# Recognition of an HTH arsR-type domain-containing protein by a minibinder

The target was a bacterial HTH arsR-type domain-containing protein, possibly a single domain of it.

Target sequence: MAPREHAHPALCDVELVTVLSALAEPTRLRIVRMLAAMEGERAWKDIDLPIAQSTLSHHLKILRNAGLVHNRSEGTRCFISLRDDELESRFPGLLESVLSCGDGLAPEGTRDA

Starting binder: SEESSMKQIAAKRVTLKDGSEIDARLFKETRIEDGKKRIEFIFAAENAKNADDEEVQDERMNALLDLLEEAAAEAKKAQ

The predicted pose of the binder on its target:
């Protein structure tokens, strides 16, 4: 079987609500935060994730279609990267806000609510 | 070619439902492109047979989530 090549949207074609919908799931939010933490530039806070019935493959598809990650497969290898420069260009400040919440630099545990 | 480096950042031996074992490895590849750093993560399932089998691919992807969690925890400790 040929390597799997996925379609990736141009971020100019992606609506904000699509990005926010992709991130409004604990597993997908955690995946994005883990990728950012492994780049070595951001503090990161664990989010408890009940891993229900969905596979990582399903989550990557949703993240990919929302323009949050590049993802491709070649044989037994799977390649994943954040589209952070493109996201910053299209949605300034969005990814940084998502990554900064709950990282110990922002007020954690509510602002007295 | 472009300046690049590749580093293994996690590895785990995973037993699939059929009893076979794979060596799951996660690599971080850093490329320098016009002075800009680009980072890509590469999950490799060594010893995997039937790479095109969807059920086997699902099991590999679940192992990848475990590896991502281990690698992220390790990266946080290095910070």
């Amino acid at each position: 079987m040929a390597p799997r090549e996925h379609a990736h949207p141009a971020l100019c074609d992606v609506e904000l609500v699509t990005v926010l919908s992709a991130l409004a799931e604990p597993t997908r939010l955690r995946i994005v935060r883990m990728l950012a933490a492994m780049e070595g530039e951001r503090a990161w806070k664990d989010i408890d994730l009940p891993i229900a019935q969905s596979t990582l493959s399903h989550h990557l598809k949703i993240l990919r279609n929302a323009g949050l990650v590049h993802n491709r497969s070649e044989g037994t290898r799977c390649f994943i990267s954040l589209r952070d420069d493109e996201l910053e260009s299209r949605f300034p400040g969005l990814l940084e806000s998502v990554l900064s919440c709950g990282d110990g630099l922002a007020p954690e545990g509510t602002r007295d609510a | 070619s472009e300046e690049s480096s590749m580093k293994q950042i996690a590895a785990k031996r995973v037993t699939l439902k059929d009893g076979s074992e794979i060596d799951a490895r996660l690599f971080k590849e850093t490329r320098i492109e016009d002075g800009k750093k680009r980072i890509e993560f590469i999950f490799a399932a060594e010893n995997a047979k039937n790479a095109d089998d969807e059920e086997v691919q699902d099991e590999r992807m679940n192992a990848l989530l475990d590896l991502l969690e281990e690698a992220a925890a390790e990266a946080k400790k290095a910070q």

All structures and binding effects described here, however plausible, were computed rather than measured.

## Outlying contacts, the third strand and the helix

The first mutant changed the binder's lysine 37 to glutamine and aspartate 52 to threonine, and its predicted hold on the target was essentially unchanged. Lys37, on the third strand, had formed a salt bridge with target Glu41, while Asp52, in a loop, had rested against target Met1. Neither replacement found a lasting partner, although binder Asp58 gained a hydrogen bond to target Ser57. The lost contacts seemed dispensable, and the starting design remained the template for further swaps.

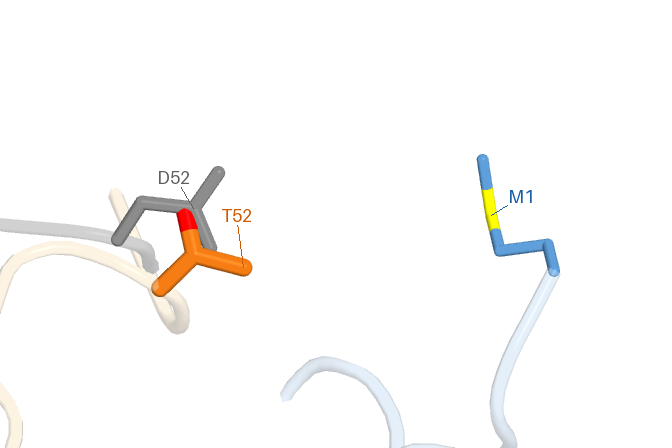
Aspartate 52 to threonine near target Met1, with the old side chain in gray, the new one in orange and the target in blue. The close-ups each come from a single predicted structure, whose polar contacts are dashed; some don't hold up in repeat predictions, and the text doesn't count them.

With leucine 68 changed to tyrosine, the complex was predicted to be far less tight than the template's. Leu68, on the binder's helix, had nestled against target Met34 and Met38. The mutant could not be placed reliably on the target, so it was only an inference that this nonpolar site could not accommodate a larger ring with a polar tip.

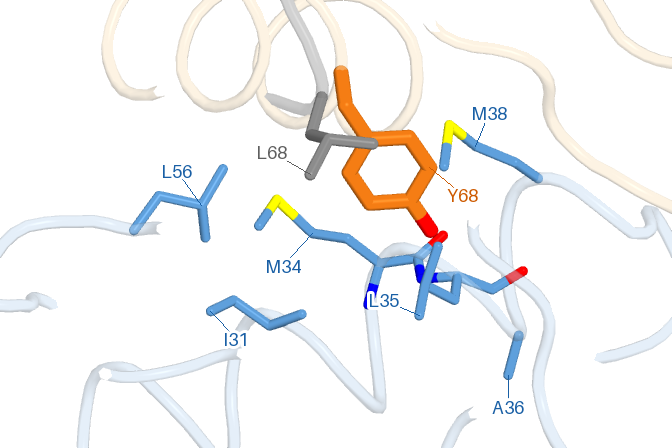
Leucine 68 to tyrosine, overlaid on the earlier design's pose, among target Ile31, Met34, Leu35 and Met38.

The binder with aspartate 52 changed to arginine was expected to bind about as avidly as the template. The contact with target Met1 vanished again, and Arg52 made no stable one in its place. Charge appeared to matter little at this loop position.

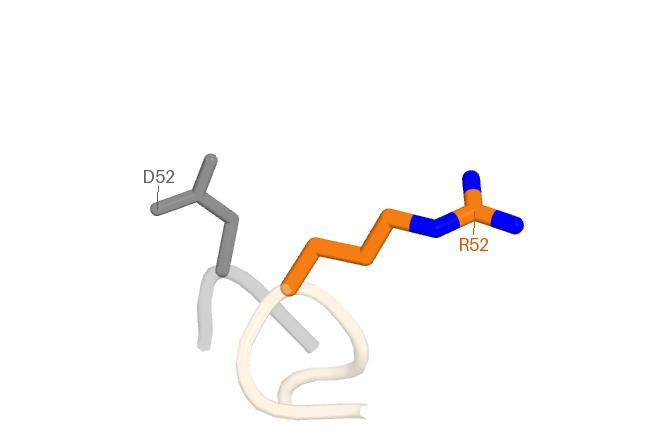
Aspartate 52 to arginine, with the old binder overlaid on the new pose and no target residue near enough to be drawn.

On changing phenylalanine 43 to valine, predicted binding fell steeply. This third-strand residue kept its backbone hydrogen bond to target Cys78 but no longer packed against it. The binder shifted, and its Lys76 left target Trp44. Backbone pairing alone was apparently not enough, and the ring probably helped to seat the strand.

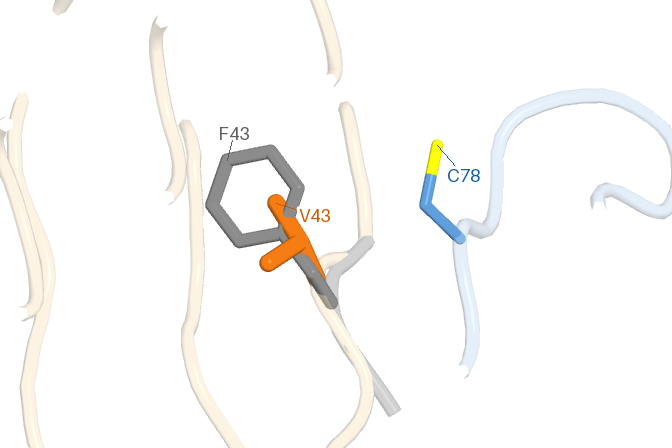
Phenylalanine 43 to valine beside target Cys78.

In the glutamate 69 to alanine mutant, the binder's computed hold was stronger, and this design became the template. Glu69, on the helix, had formed a salt bridge with target Arg30 and leaned on target Met34. Alanine only grazed them, but binder Leu65 now reached target Ile31. An exposed salt bridge often yields little once the cost of shedding water is paid, and a small, helix-favoring residue may have let the neighboring nonpolar surfaces fit better.

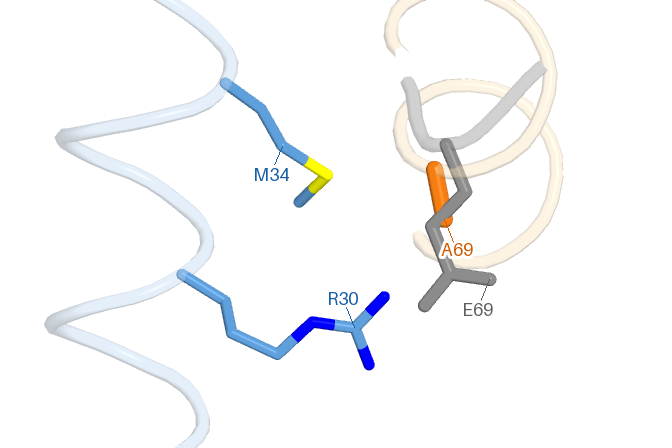
Glutamate 69 to alanine opposite target Arg30 and Met34.

## The paired strand and its adjoining loop

Changing glutamate 46 to asparagine gave a complex modelled as less tight than the template's. This loop glutamate had formed a salt bridge with target Arg77, whereas the shorter, neutral asparagine had no regular partner. Binder Ala44 also lost its packing against that arginine, suggesting that the charge pair had held the target side chain in place.

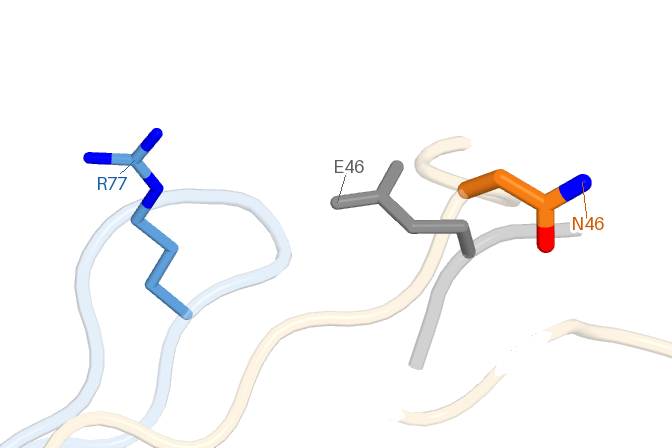
Glutamate 46 to asparagine beside target Arg77.

The binder carrying glutamate 40 to arginine was expected to bind far less avidly than the template. Glu40, on the third strand, had lain across target Phe79 and Ser81. Arginine kept the Phe79 contact but brought a positive charge close to target Arg72, the glutamate's salt-bridge partner in the starting design. Repulsion probably drove the accompanying shift, in which binder Lys28, Ala44 and Lys76 lost their respective contacts with target Glu39, Arg77 and Trp44.

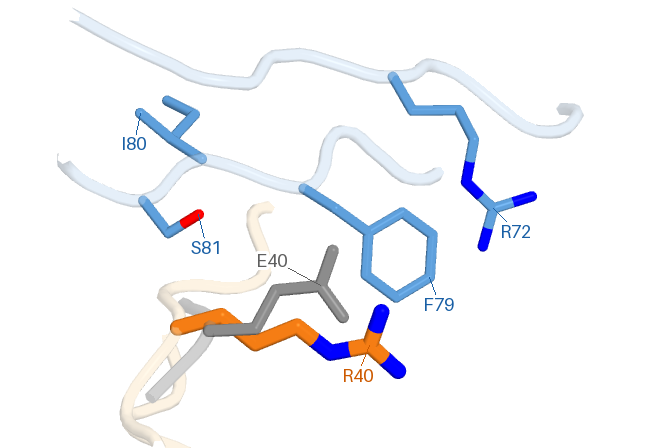
Glutamate 40 to arginine with target Arg72, Phe79, Ile80 and Ser81.

With alanine 44 changed to serine, computed binding went down. The alanine's methyl group had sat against target Arg77, while serine merely brushed that residue and target Thr76. The added hydroxyl may have been costly at a strand position where it found no hydrogen bond to the target.

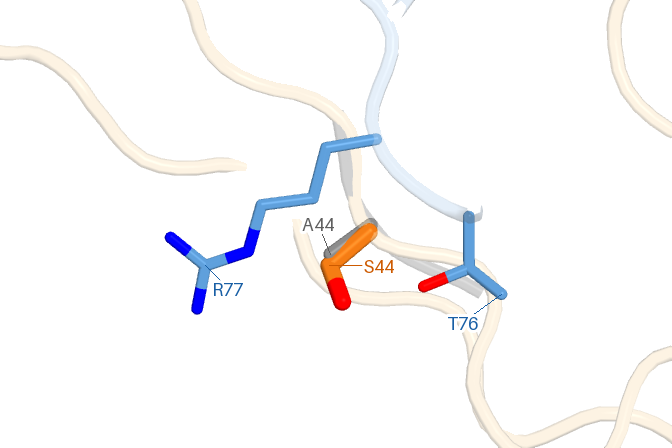
Alanine 44 to serine next to target Thr76 and Arg77.

In the phenylalanine 41 to valine mutant, the predicted hold was much weaker. From the third strand, the ring had spanned target Leu35, Met38 and Glu39. Valine preserved the backbone hydrogen bond to target Ile80 but fell short of Glu39. The binder moved, its Lys28 lost a hydrogen bond to the target's Glu39 backbone, and its Leu65 parted from target Ile31 and Leu56. Such distant effects suggested that Phe41 anchored the whole arrangement.

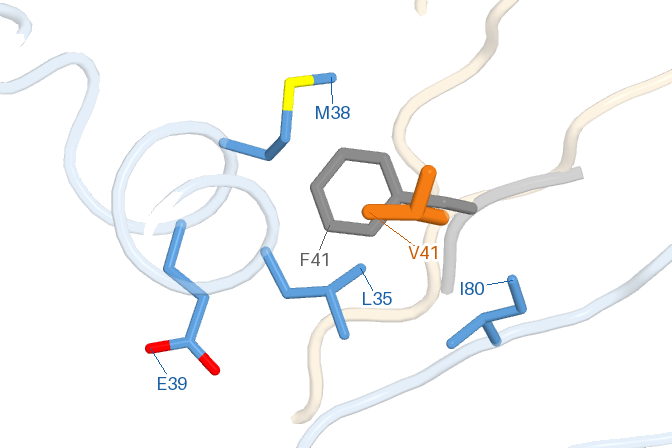
Phenylalanine 41 to valine among target Leu35, Met38, Glu39 and Ile80.

The complex of the glutamate 40 to tyrosine mutant was computed to be less tight than the template's. Tyrosine touched target Ser81 but gave up Phe79, and binder Lys28 again let go of target Glu39. Binder Arg38 gained packing against target Ser81 and a salt bridge with target Glu86, but binder Arg31 came near the similarly charged target Arg72. The bulky ring seemed to force a rearrangement that cost more than it returned.

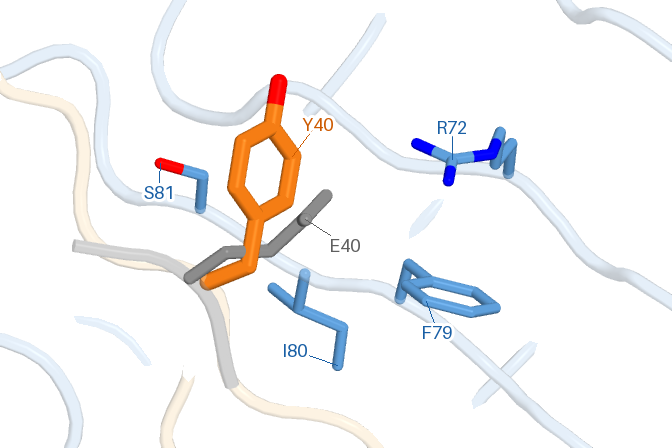
Glutamate 40 to tyrosine with target Arg72, Phe79, Ile80 and Ser81.

## Along the helix

The binder with aspartate 66 changed to methionine was expected to bind more avidly than the template, and replaced it. Neither residue made a persistent target contact, so direct interactions did not explain the gain. Nearby, binder Met61 traded target Leu56 for Leu60, and binder Asn62 took up Leu56. Binder Lys28 gained packing against target Glu39, while binder Ile42 and Asp58 left target Arg77 and Thr55, respectively. Methionine suits a helix better than aspartate does, which may have contributed.

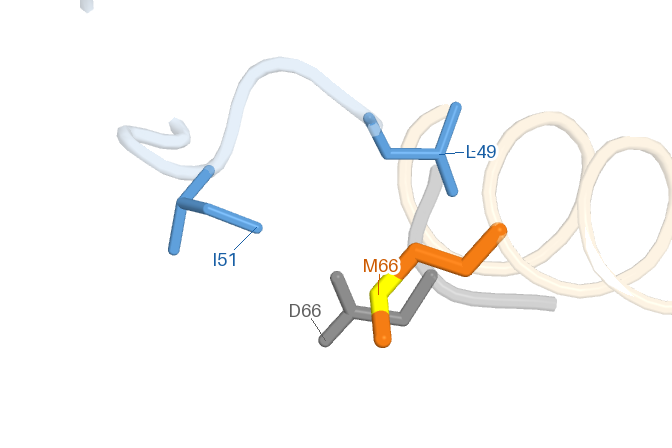
Aspartate 66 to methionine near target Leu49 and Ile51.

When alanine 75 was changed to lysine, predicted binding stayed put. Alanine, near the helix end, had no settled contact, whereas lysine donated a hydrogen bond to the backbone of target Ala37. Binder Leu64 also met target Phe79, but binder Asp58 lost its bond to target Ser57. These changes may have cancelled out, and the swap was not kept.

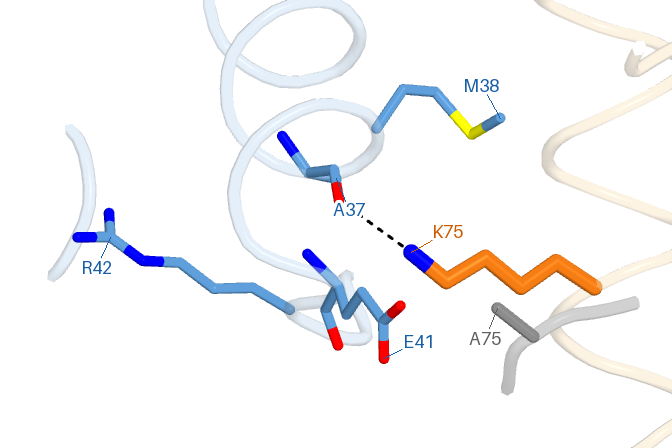
Alanine 75 to lysine near target Ala37, Met38, Glu41 and Arg42.

In the mutant combining arginine 60 to methionine with leucine 64 to methionine, the modelled hold was stronger, and both swaps entered the template. Arg60 had only skimmed target Gly75, Thr76 and Cys78, whereas Met60 settled against the latter two. Met64 retained leucine's contacts with target Cys78 and Ile80, and binder Ala51 also reached target Thr76. Flexible, nonpolar side chains plausibly covered this strand and loop of the target better, although neither swap was tested alone.

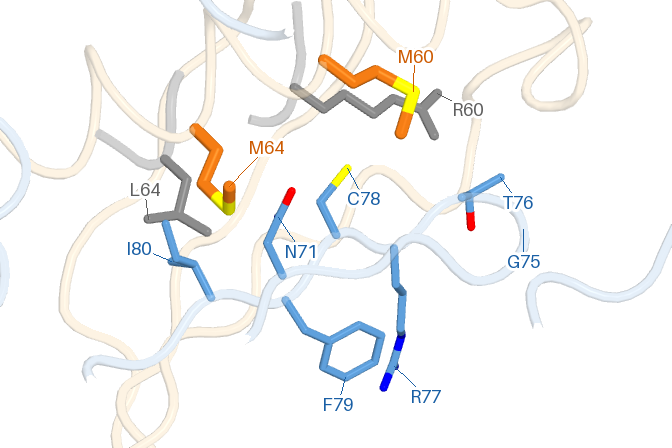
Arginine 60 to methionine and leucine 64 to methionine, facing target residues that include Thr76, Cys78 and Ile80.

Alanine 75 to lysine, repeated on this new template, gave a complex predicted to be about as tight as the template's own. Here Ala75 had rested on target Trp44, and lysine exchanged that contact for hydrogen bonds to the backbone of target Ala37 and Gly40. Binder Met61 lost target Asn71 and Cys78, and binder Ala72 lost target Ile47. The added polar bonds again brought no evident net benefit, and alanine stayed.

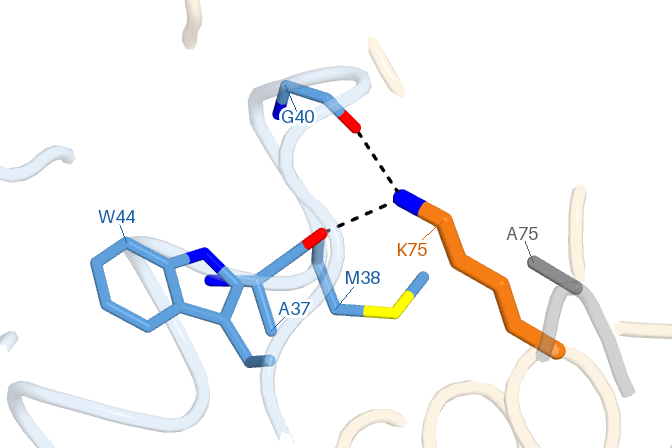
Alanine 75 to lysine near target Ala37, Met38, Gly40 and Trp44.

## The strands and the helix together

The binder with phenylalanine 41 changed to methionine was expected to bind less avidly than the template. Methionine kept the backbone pairing and lay against target Met38 and Ile80, but missed Leu35 and Glu39. Binder Ala72 also left target Met38, while binder Lys76 met target Lys45. The penalty was milder than valine's on an earlier template, suggesting that a long nonpolar chain could partly stand in for the broad ring.

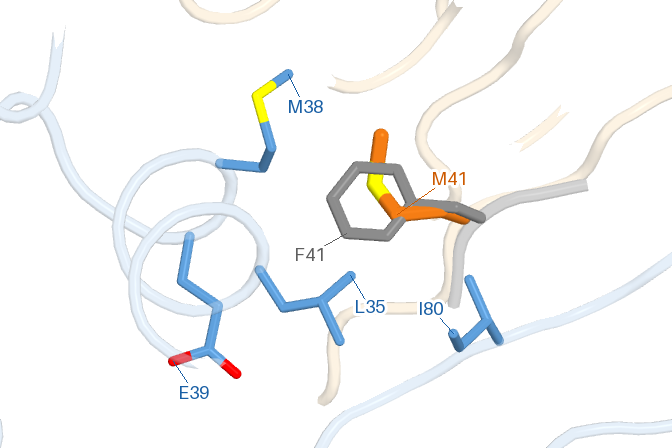
Phenylalanine 41 to methionine among target Leu35, Met38, Glu39 and Ile80.

With glutamate 40 changed to serine and asparagine 62 to aspartate, computed binding held level, and the template was retained. Ser40 lost target Phe79 and scarcely reached Ser81. On the helix, Asp62 replaced packing against target Leu56 with hydrogen bonds to the backbone of target Leu56 and Ser57 and to the serine's side chain. Binder Asp58 exchanged Ser57 for a salt bridge with target Lys61, and binder Met61 lost target Asn71 and Cys78. The swaps could have been individually neutral or have offset each other.

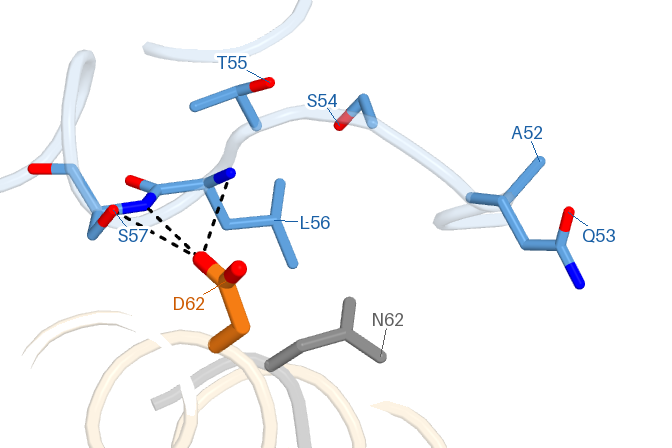
Asparagine 62 to aspartate beside the target stretch from Ala52 to Ser57.

In the mutant pairing isoleucine 42 to leucine with leucine 65 to proline, the predicted hold was far weaker. Leu42, on the strand, kept target Phe79 and added Arg77. Leu65 had fitted among target Ile31, Leu56 and Leu60, whereas proline met Ile51, Gln53 and Leu56. Despite some new packing elsewhere, binder Ala44 left target Arg77, and binder Ala45 and Asp58 lost their respective hydrogen bonds to target Thr76 and Ser57. Proline lacks the amide hydrogen that a helix relies on and was the likelier cause, though its effect was not isolated.

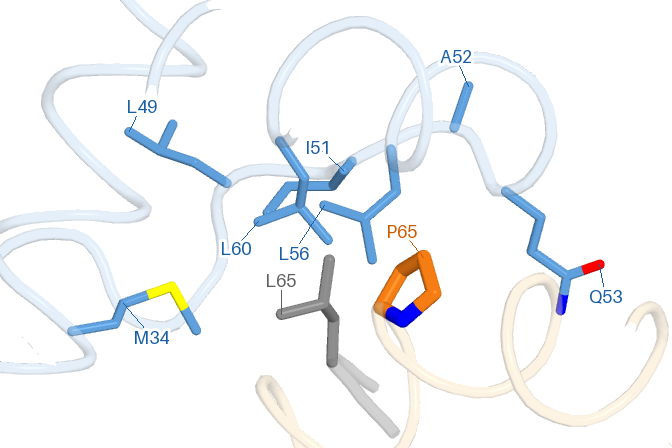
Leucine 65 to proline among target residues that include Ile51, Gln53, Leu56 and Leu60.

Changing isoleucine 9 to glutamate together with aspartate 58 to proline gave a complex modelled as far less tight than the template's. On the first strand, Glu9 pressed against target Met38, which isoleucine had hardly reached. Pro58 gave up aspartate's hydrogen bond to target Ser57, and binder Met60 and Met61 lost target Cys78 and Asn71, respectively, although binder Leu68 gained target Leu35. A charge against nonpolar surface, a disturbed helix or both could have been responsible.

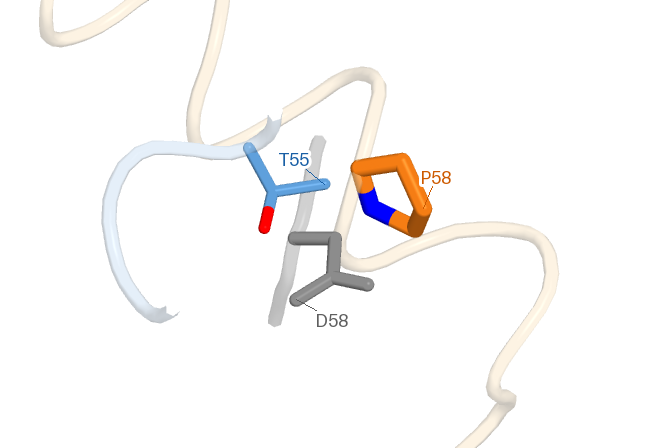
Aspartate 58 to proline near target Thr55, with the old binder overlaid on the new pose.

## The interface as a whole

The best design carried glutamate 69 to alanine, aspartate 66 to methionine, arginine 60 to methionine and leucine 64 to methionine. It was predicted to bind far better than the starting design, and its interface was modelled with confidence.

Final binder: SEESSMKQIAAKRVTLKDGSEIDARLFKETRIEDGKKRIEFIFAAENAKNADDEEVQDEMMNAMLMLLAEAAAEAKKAQ

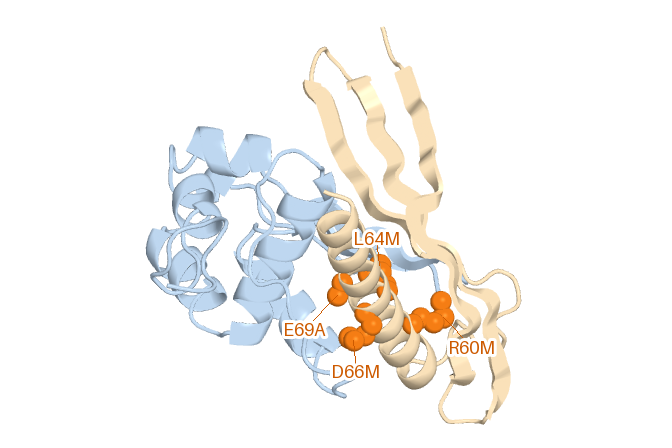
The whole final complex, with the target in pale blue, the binder in pale orange and the side chains that differ from the start as orange spheres.

The predictions favored a binder whose backbone at positions 41, 43 and 45 paired with target Ile80, Cys78 and Thr76, supported by aromatic rings at 41 and 43. Facing target Arg77, they preferred alanine at binder position 44 and an acidic side chain at 46.

On the binder's helix, they favored a largely nonpolar face, with Met60 and Met64 together over target Thr76, Cys78 and Ile80, Leu65 against target Ile31, Leu56 and Leu60, and Leu68 against target Met34 and Met38. Methionine at binder position 66 and a small alanine at 69 were preferred to the original acids, while positions 37, 52 and 75 tolerated the swaps tried.

The predictions argued against shrinking either phenylalanine, placing tyrosine at binder position 68, or putting a positive or bulky residue at 40, near target Arg72. Prolines in the binder's helix and an acid at its position 9 also looked unfavorable, though only on the evidence of paired swaps.